# Mutating a minibinder against a polyketide cyclase

The binder covers a largely hydrophobic surface on a bacterial polyketide cyclase. Helices and loops of the target contribute leucines, a phenylalanine and a proline to this patch, and charged side chains line one edge.

Target sequence: MEMYHFVTKWFFQAPVERVWEEAANMEAYPTWWQNLKKAEIRGSESRLQLGSVVDCEVKGALPYTLRFTVEVTGFQPPKLIEIKSSGDLVGSGKWVLESQEEGTMSTFYWDVGTTNPILNLLGKLPFVRALLEKNHDDVMARGYKVVKARLEG

Starting binder, 75 residues: EESLIELLEKIENSDDYEEAFLEFVEAAEEEYQEFEEDDDLDEEDREAIKSRLFILAAIALIIYLARRRRRRRRR

Predicted starting complex, target first:
Amino acid sequence: MEMYHFVTKWFFQAPVERVWEEAANMEAYPTWWQNLKKAEIRGSESRLQLGSVVDCEVKGALPYTLRFTVEVTGFQPPKLIEIKSSGDLVGSGKWVLESQEEGTMSTFYWDVGTTNPILNLLGKLPFVRALLEKNHDDVMARGYKVVKARLEG
Amino acid sequence: EESLIELLEKIENSDDYEEAFLEFVEAAEEEYQEFEEDDDLDEEDREAIKSRLFILAAIALIIYLARRRRRRRRR
């Protein structure tokens, strides 16, 4: 399985509590983050918490949709969310918020592979691996543009 | 210079389909590098180029694997 290791840093001129409320509200992501087609918490709980399982669908520019689940394995408001994923994407992630003098630094670590055998075979070609990495980075850049505007105004 | 489409045809029809596949990969890598160096592309153009390169790579792989399977059956 081809493994990918992403680190994404977002900076906001906003208090850490505001950034936390926006980022932890995962069911709202499809309303502003168009690449996130679905983010639905399983069960009767309406709020994200430790042990929450979220059904997700993601599509970037490339002609496929990724369908996976995310389980919250760590939850320390307002600083940390840890996750593991299964389905089309398998791996783990860690989202860290750090209050700084002029705002908030958000760092998202995402270590994943795909279970799709065609994507795994194509990903052995270096330029295709780069396309898949760029597809991820473009999805993240679009999310950042919108959420930054929402938080800063 | 041969286009990526011409190279797909070469993979399908050449006796040395393995070399033709490597030529395709090299040409596709060059197009990817040109795409990366072009800071003036808008978002729609960038998406179209990425999708095209991905689709052509998938087609090239399918043709390569089909040629490999036919070689085993004929020889």

The binder's second helix lies against target F127, while its third runs from the charged edge (K134, D138 and R142), past the A61 to Y64 loop, to L121 and L122. Each design mutates the running best, initially the starting binder, and is compared with it. All structures and binding changes are computed from a prediction of each variant's interface, and none is measured.

## E47D

The interaction made by the E47D variant is predicted to gain strength over the starting binder. In the third helix, E47 touches target A61 and forms a salt bridge with R142. Aspartate keeps both with a side chain one carbon shorter, although it sits near the like-charged D138.

Elsewhere, binder F54 trades target V128 for L132, and binder K50 comes closer to R142. A shorter salt bridge may seat the helix more favorably, but the new like-charge pairs make this explanation tentative. E47D becomes the running best.

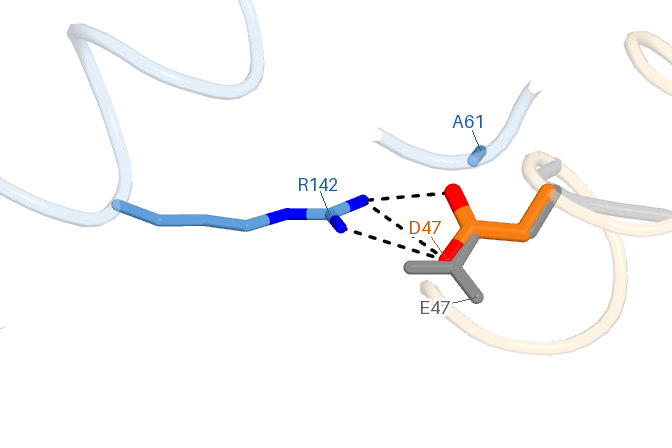
E47D beside target A61 and R142, with the old side chain in gray, the new one in orange and target residues in blue. These views use one predicted model apiece and draw its polar contacts as dashes; only those that persist from model to model count as bonds in the text.

## A58I

In this binder, A58I reduces predicted binding. A58, farther along the third helix, rests against target L122, and isoleucine reaches no additional partner. Binder F54 loses L132, while binder R46 moves away from the like-charged K134. The larger side chain may disturb neighboring packing, even though its hydrophobic character suits a leucine. Alanine stays.

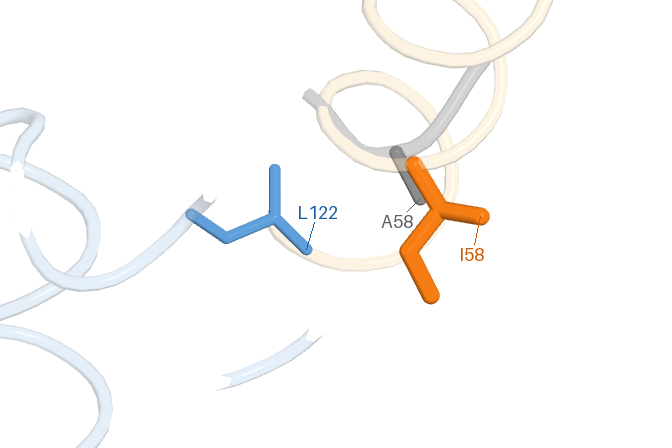
A58I shown with target L122.

## K50Y

The K50Y variant is expected to engage the target about as strongly as the running best does. K50, in the third helix, lies against target L131 and K134 and forms a salt bridge with D138, but its positive charge is also near R142. Tyrosine keeps the packing and gives up both the attraction and the repulsion, which may roughly cancel. The mutation is not carried forward.

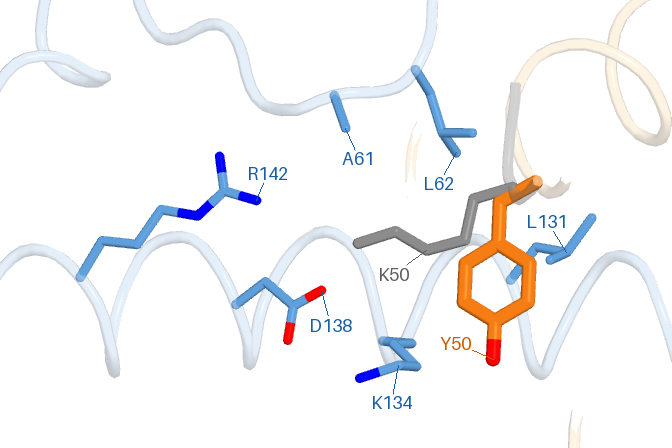
K50Y among target A61, L62, L131, K134, D138 and R142.

## I55V

I55V renders the binder neither more nor less potent in predicted binding. I55 in the third helix leans on P63 of the target loop, whereas valine, one carbon smaller, only grazes it. Weakening this contact has no clear cost, suggesting that it contributes little. The running best keeps I55.

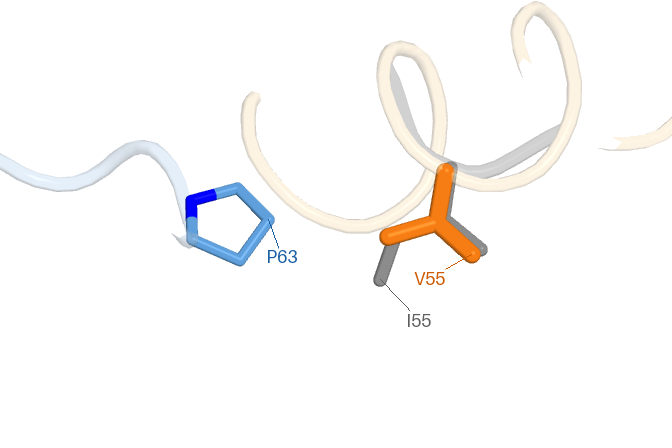
I55V next to target P63.

## L65Y

The modelled interaction of the L65Y variant keeps the strength of the running best. L65, late in the third helix, only brushes target L121, and tyrosine makes a fuller contact with it. Extra packing at the rim of an interface can remain partly exposed to water, which may be why it brings no clear benefit here. L65 is retained.

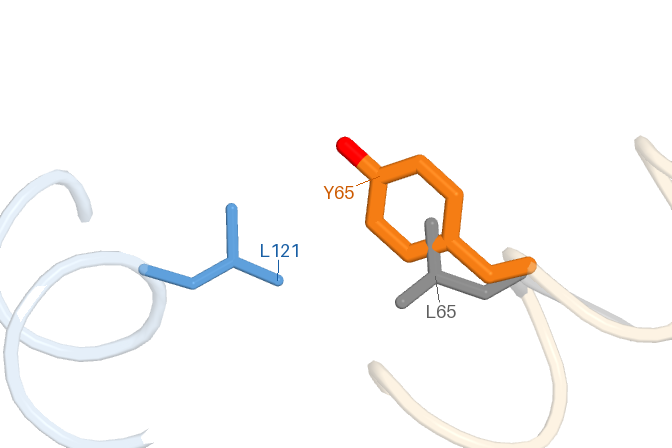
L65Y alongside target L121.

## S51E

In this binder, S51E leaves computed binding essentially unaltered. S51 in the third helix skims target A61, L62 and P63. Glutamate reaches far enough to lie against P63, but it gains no salt bridge. These nonpolar loop residues plausibly have little to offer a charged group, and the mutation is set aside.

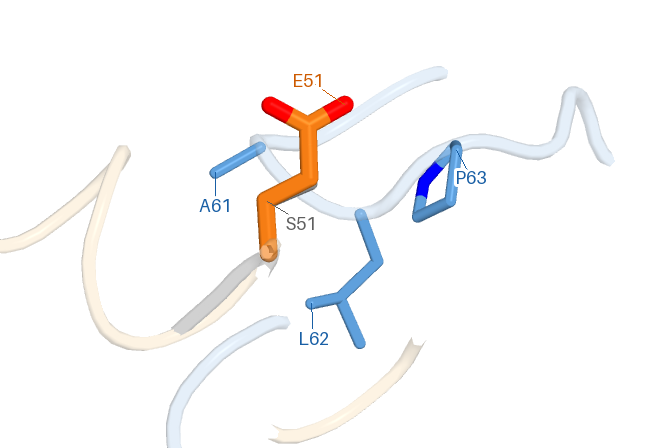
S51E facing target A61, L62 and P63.

## K50M

The K50M variant is predicted to engage the target more strongly than the running best does. Methionine preserves lysine's packing against target L131 and K134 and adds L62 and N135. The salt bridge with D138 disappears, along with the repulsion from R142.

Tyrosine also removed the charge, with no predicted gain, so neutrality alone seems insufficient. The likelier advantage is a flexible, unbranched, hydrophobic chain that can reach both the target's loop and its helix. K50M joins E47D in the running best.

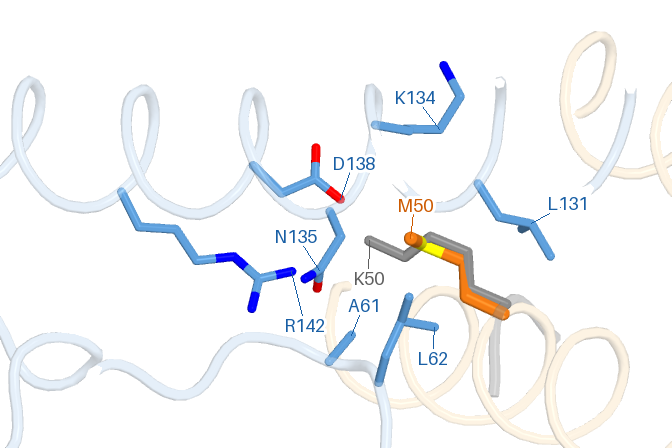
K50M surrounded by target A61, L62, L131, K134, N135, D138 and R142.

## F24Y

F24Y makes the binder about equally potent at binding the target, according to the prediction. F24, in the second helix, has only a glancing contact with target F127, and tyrosine has no consistent target partner at all. The position appears too peripheral for the added hydroxyl to matter, and phenylalanine remains.

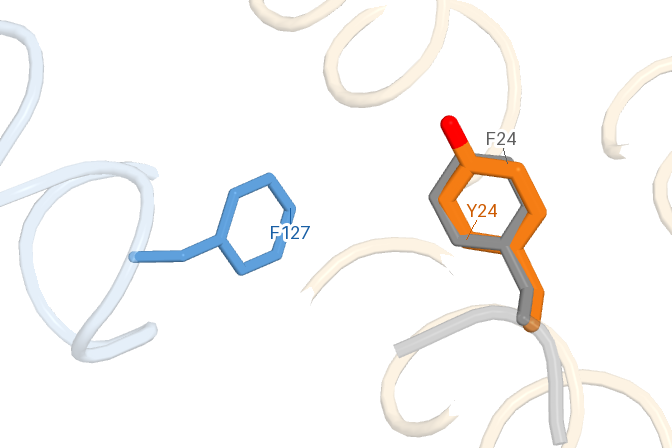
F24Y near target F127.

## A57I

The interaction made by the A57I variant is predicted to lose a great deal of strength against the running best. A57 in the third helix sits against target F127. Isoleucine keeps this contact and adds V128, while the salt bridge between binder E36 and target K134 is lost.

An added hydrophobic contact can be a sign of crowding. Alanine probably allows a close approach to F127 that a bulky, branched side chain obstructs. A57 is kept.

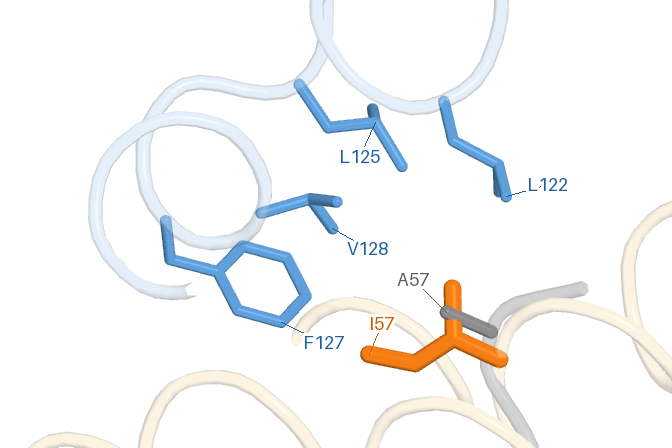
A57I with target L122, L125, F127 and V128.

## L61I

In this binder, L61I does not appreciably alter expected binding. L61 in the third helix covers target L121 and L122. Isoleucine holds both and extends to L125, and binder A58, whose contact with L122 has become faint in the running best, settles against it again. This leucine-rich region seems to accept either isomer, and the running best keeps L61.

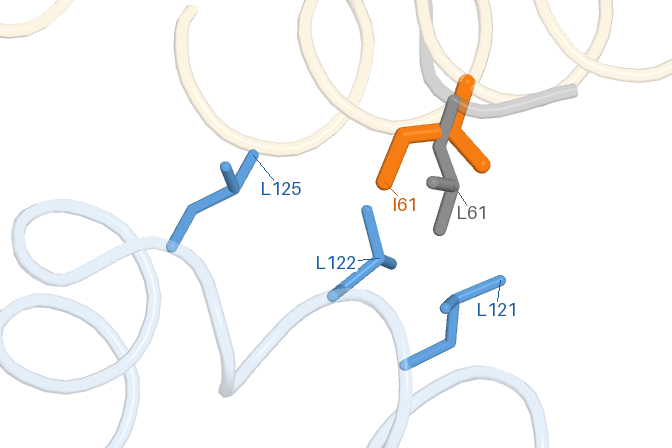
L61I against target L121, L122 and L125.

## M50L

The M50L variant engages the target less strongly than the running best does in the prediction. Leucine keeps target L131 and K134 and picks up A61, but gives up L62 and N135. Binder Y32 loses F127 while gaining a hydrogen bond to the backbone of A130, binder F54 gains L131, and the E36 salt bridge with K134 opens.

Both side chains are hydrophobic, so shape is the probable difference. Like lysine and tyrosine, leucine fails to make methionine's contacts with L62 and N135. M50 stays.

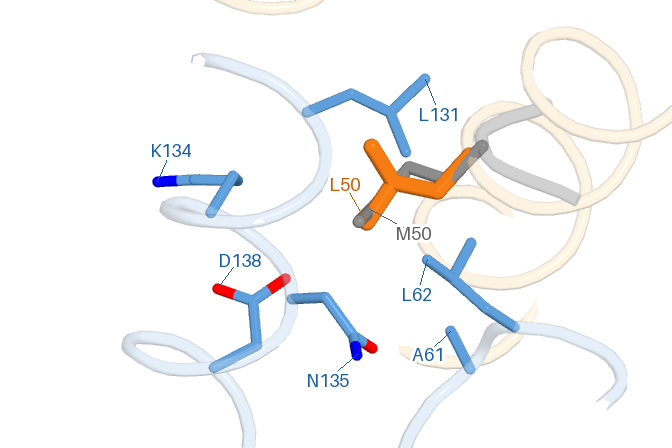
M50L among target A61, L62, L131, K134, N135 and D138.

## A28Q

A28Q renders the binder less potent in modelled binding. A28 in the second helix touches target F127, as does the glutamine that replaces it, while binder Y32 loses the contact with K134 that it makes in the running best. A larger, polar side chain may be awkward to accommodate against the aromatic ring, especially as it gains no hydrogen bond to the target. Alanine is retained.

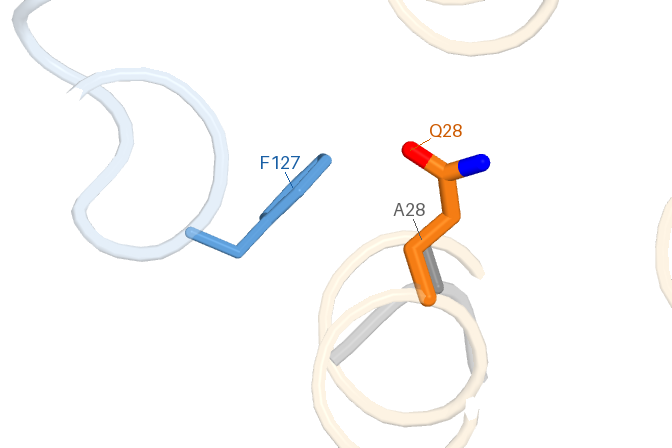
A28Q beside target F127.

## A58V

The A58V variant is computed to keep the interaction strength of the running best. Valine turns alanine's faint contact with target L122 into a firm one. Meanwhile, binder Y32 and E36 both lose K134, and binder F54 loses L132, so local gain and distant losses may balance.

Isoleucine fared worse here, although in a binder that still had K50. Together the results suggest limited room and no reward for filling it. A58 remains.

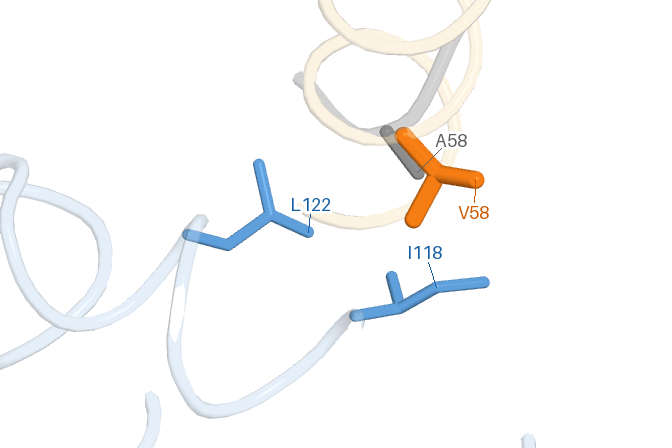
A58V with target I118 and L122.

## R46G

In this binder, R46G causes no clear change in predicted binding. In the running best, R46 of the third helix forms a salt bridge with target D138 but lies near the positive K134 and R142. Glycine has no lasting target contact, and binder Y32 and E36 lose K134.

As with K50Y, removing an attraction together with nearby repulsion may leave little net effect. The mutation is not adopted.

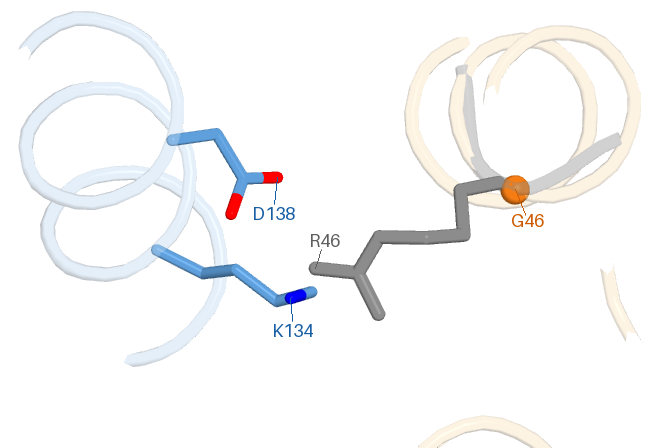
R46G near target K134 and D138.

## E29Y

The E29Y variant is expected to engage the target less strongly than the running best does. E29 in the second helix lies against target F127, and tyrosine has the same partner, so pairing aromatic rings brings no benefit here. Binder Y32 loses K134, but that also happens in designs with unchanged predicted binding. The contacts do not explain this decline, and E29 stays.

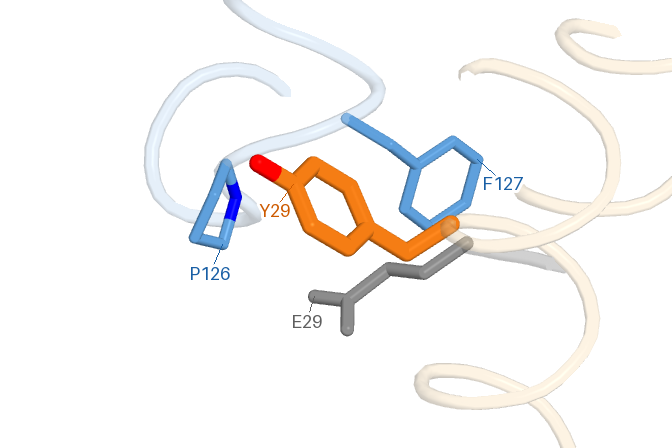
E29Y next to target P126 and F127.

## F54M

F54M leaves the binder's predicted potency about where it was. F54 projects from the third helix into the hydrophobic center of the site, meeting target L62, P63, Y64, L119, L122 and L132. Methionine retains L62, P63 and L132 and exchanges the others for V128 and L131, while binder Y32 and E36 lose K134.

The pocket appears able to accept a large nonpolar side chain without an aromatic ring. With no clear gain, F54 is kept.

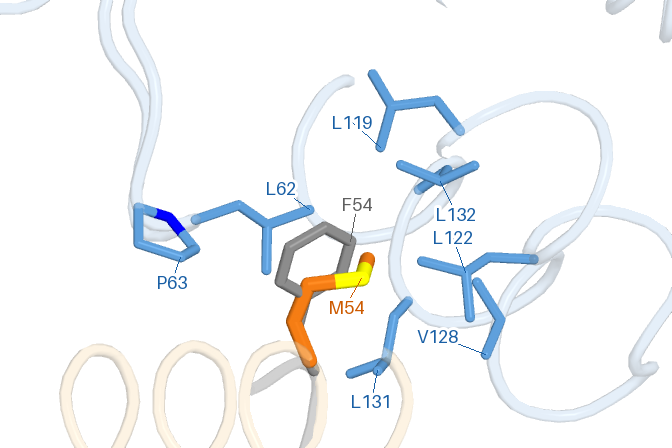
F54M among target L62, P63, L119, L122, V128, L131 and L132.

## F54R

The interaction made by the F54R variant is predicted to be far weaker than that of the running best. The variant cannot be placed reliably on the target, so arginine's contacts are unknown. In phenylalanine's position, it would bury a positive charge among L62, L119, L122 and L132, with no acidic partner in the pocket. Since methionine is tolerated, charge is a likelier problem than loss of the ring. F54 stays.

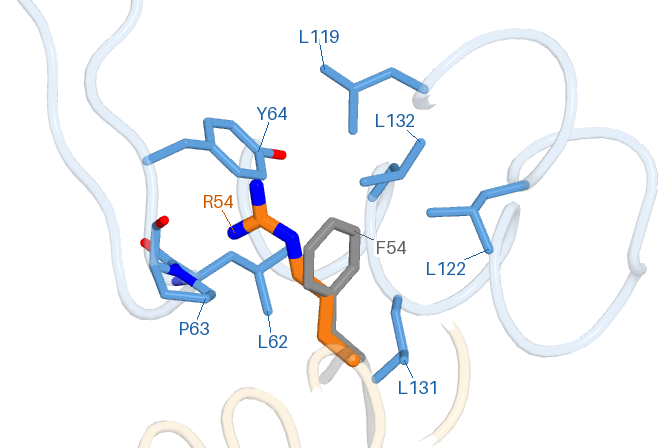
F54R laid onto the earlier design's pose, with target L62, P63, Y64, L119, L122, L131 and L132.

## The final design

The best design overall is E47D/K50M. Its interface is modelled with confidence, and its predicted binding is far stronger than that of the starting binder.

Final sequence: EESLIELLEKIENSDDYEEAFLEFVEAAEEEYQEFEEDDDLDEEDRDAIMSRLFILAAIALIIYLARRRRRRRRR

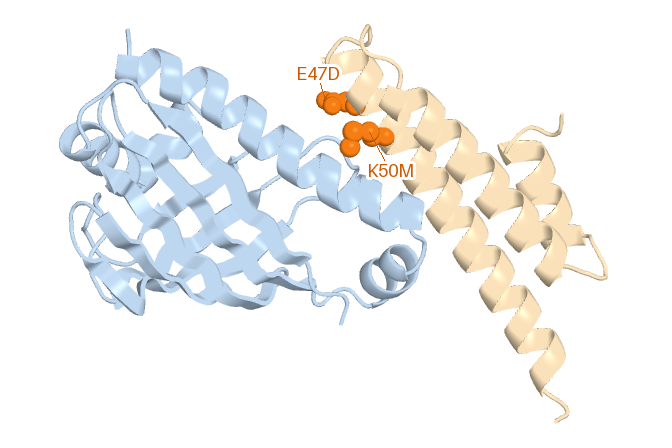
The final complex, with the target in pale blue, the binder in pale orange and the E47D/K50M side chains as orange spheres.

## What this target wants from a binder

The predictions favor a hydrophobic core supplied by the binder's third helix. Position 54 needs a large nonpolar side chain, either phenylalanine or methionine, between the target's loop and its helical leucines. At position 50, methionine is preferred over lysine, tyrosine and leucine, apparently for its reach to target L62 and N135. Leucine or isoleucine at 61 covers target L121 and L122.

Around target F127, the predictions favor alanine at binder positions 28 and 57 and glutamate over tyrosine at 29, with binder Y32 also covering the ring. At the charged edge, aspartate is preferred to glutamate at 47, where it pairs with target R142. The mutations tried at 24, 46, 51, 55 and 65 make little predicted difference.

Above all, the predictions argue against a positive charge in the pocket at 54 and bulk at 57, and less sharply against glutamine at 28 and isoleucine at 58. On this surface, an added contact appears to help only when the side chain also fits the space available.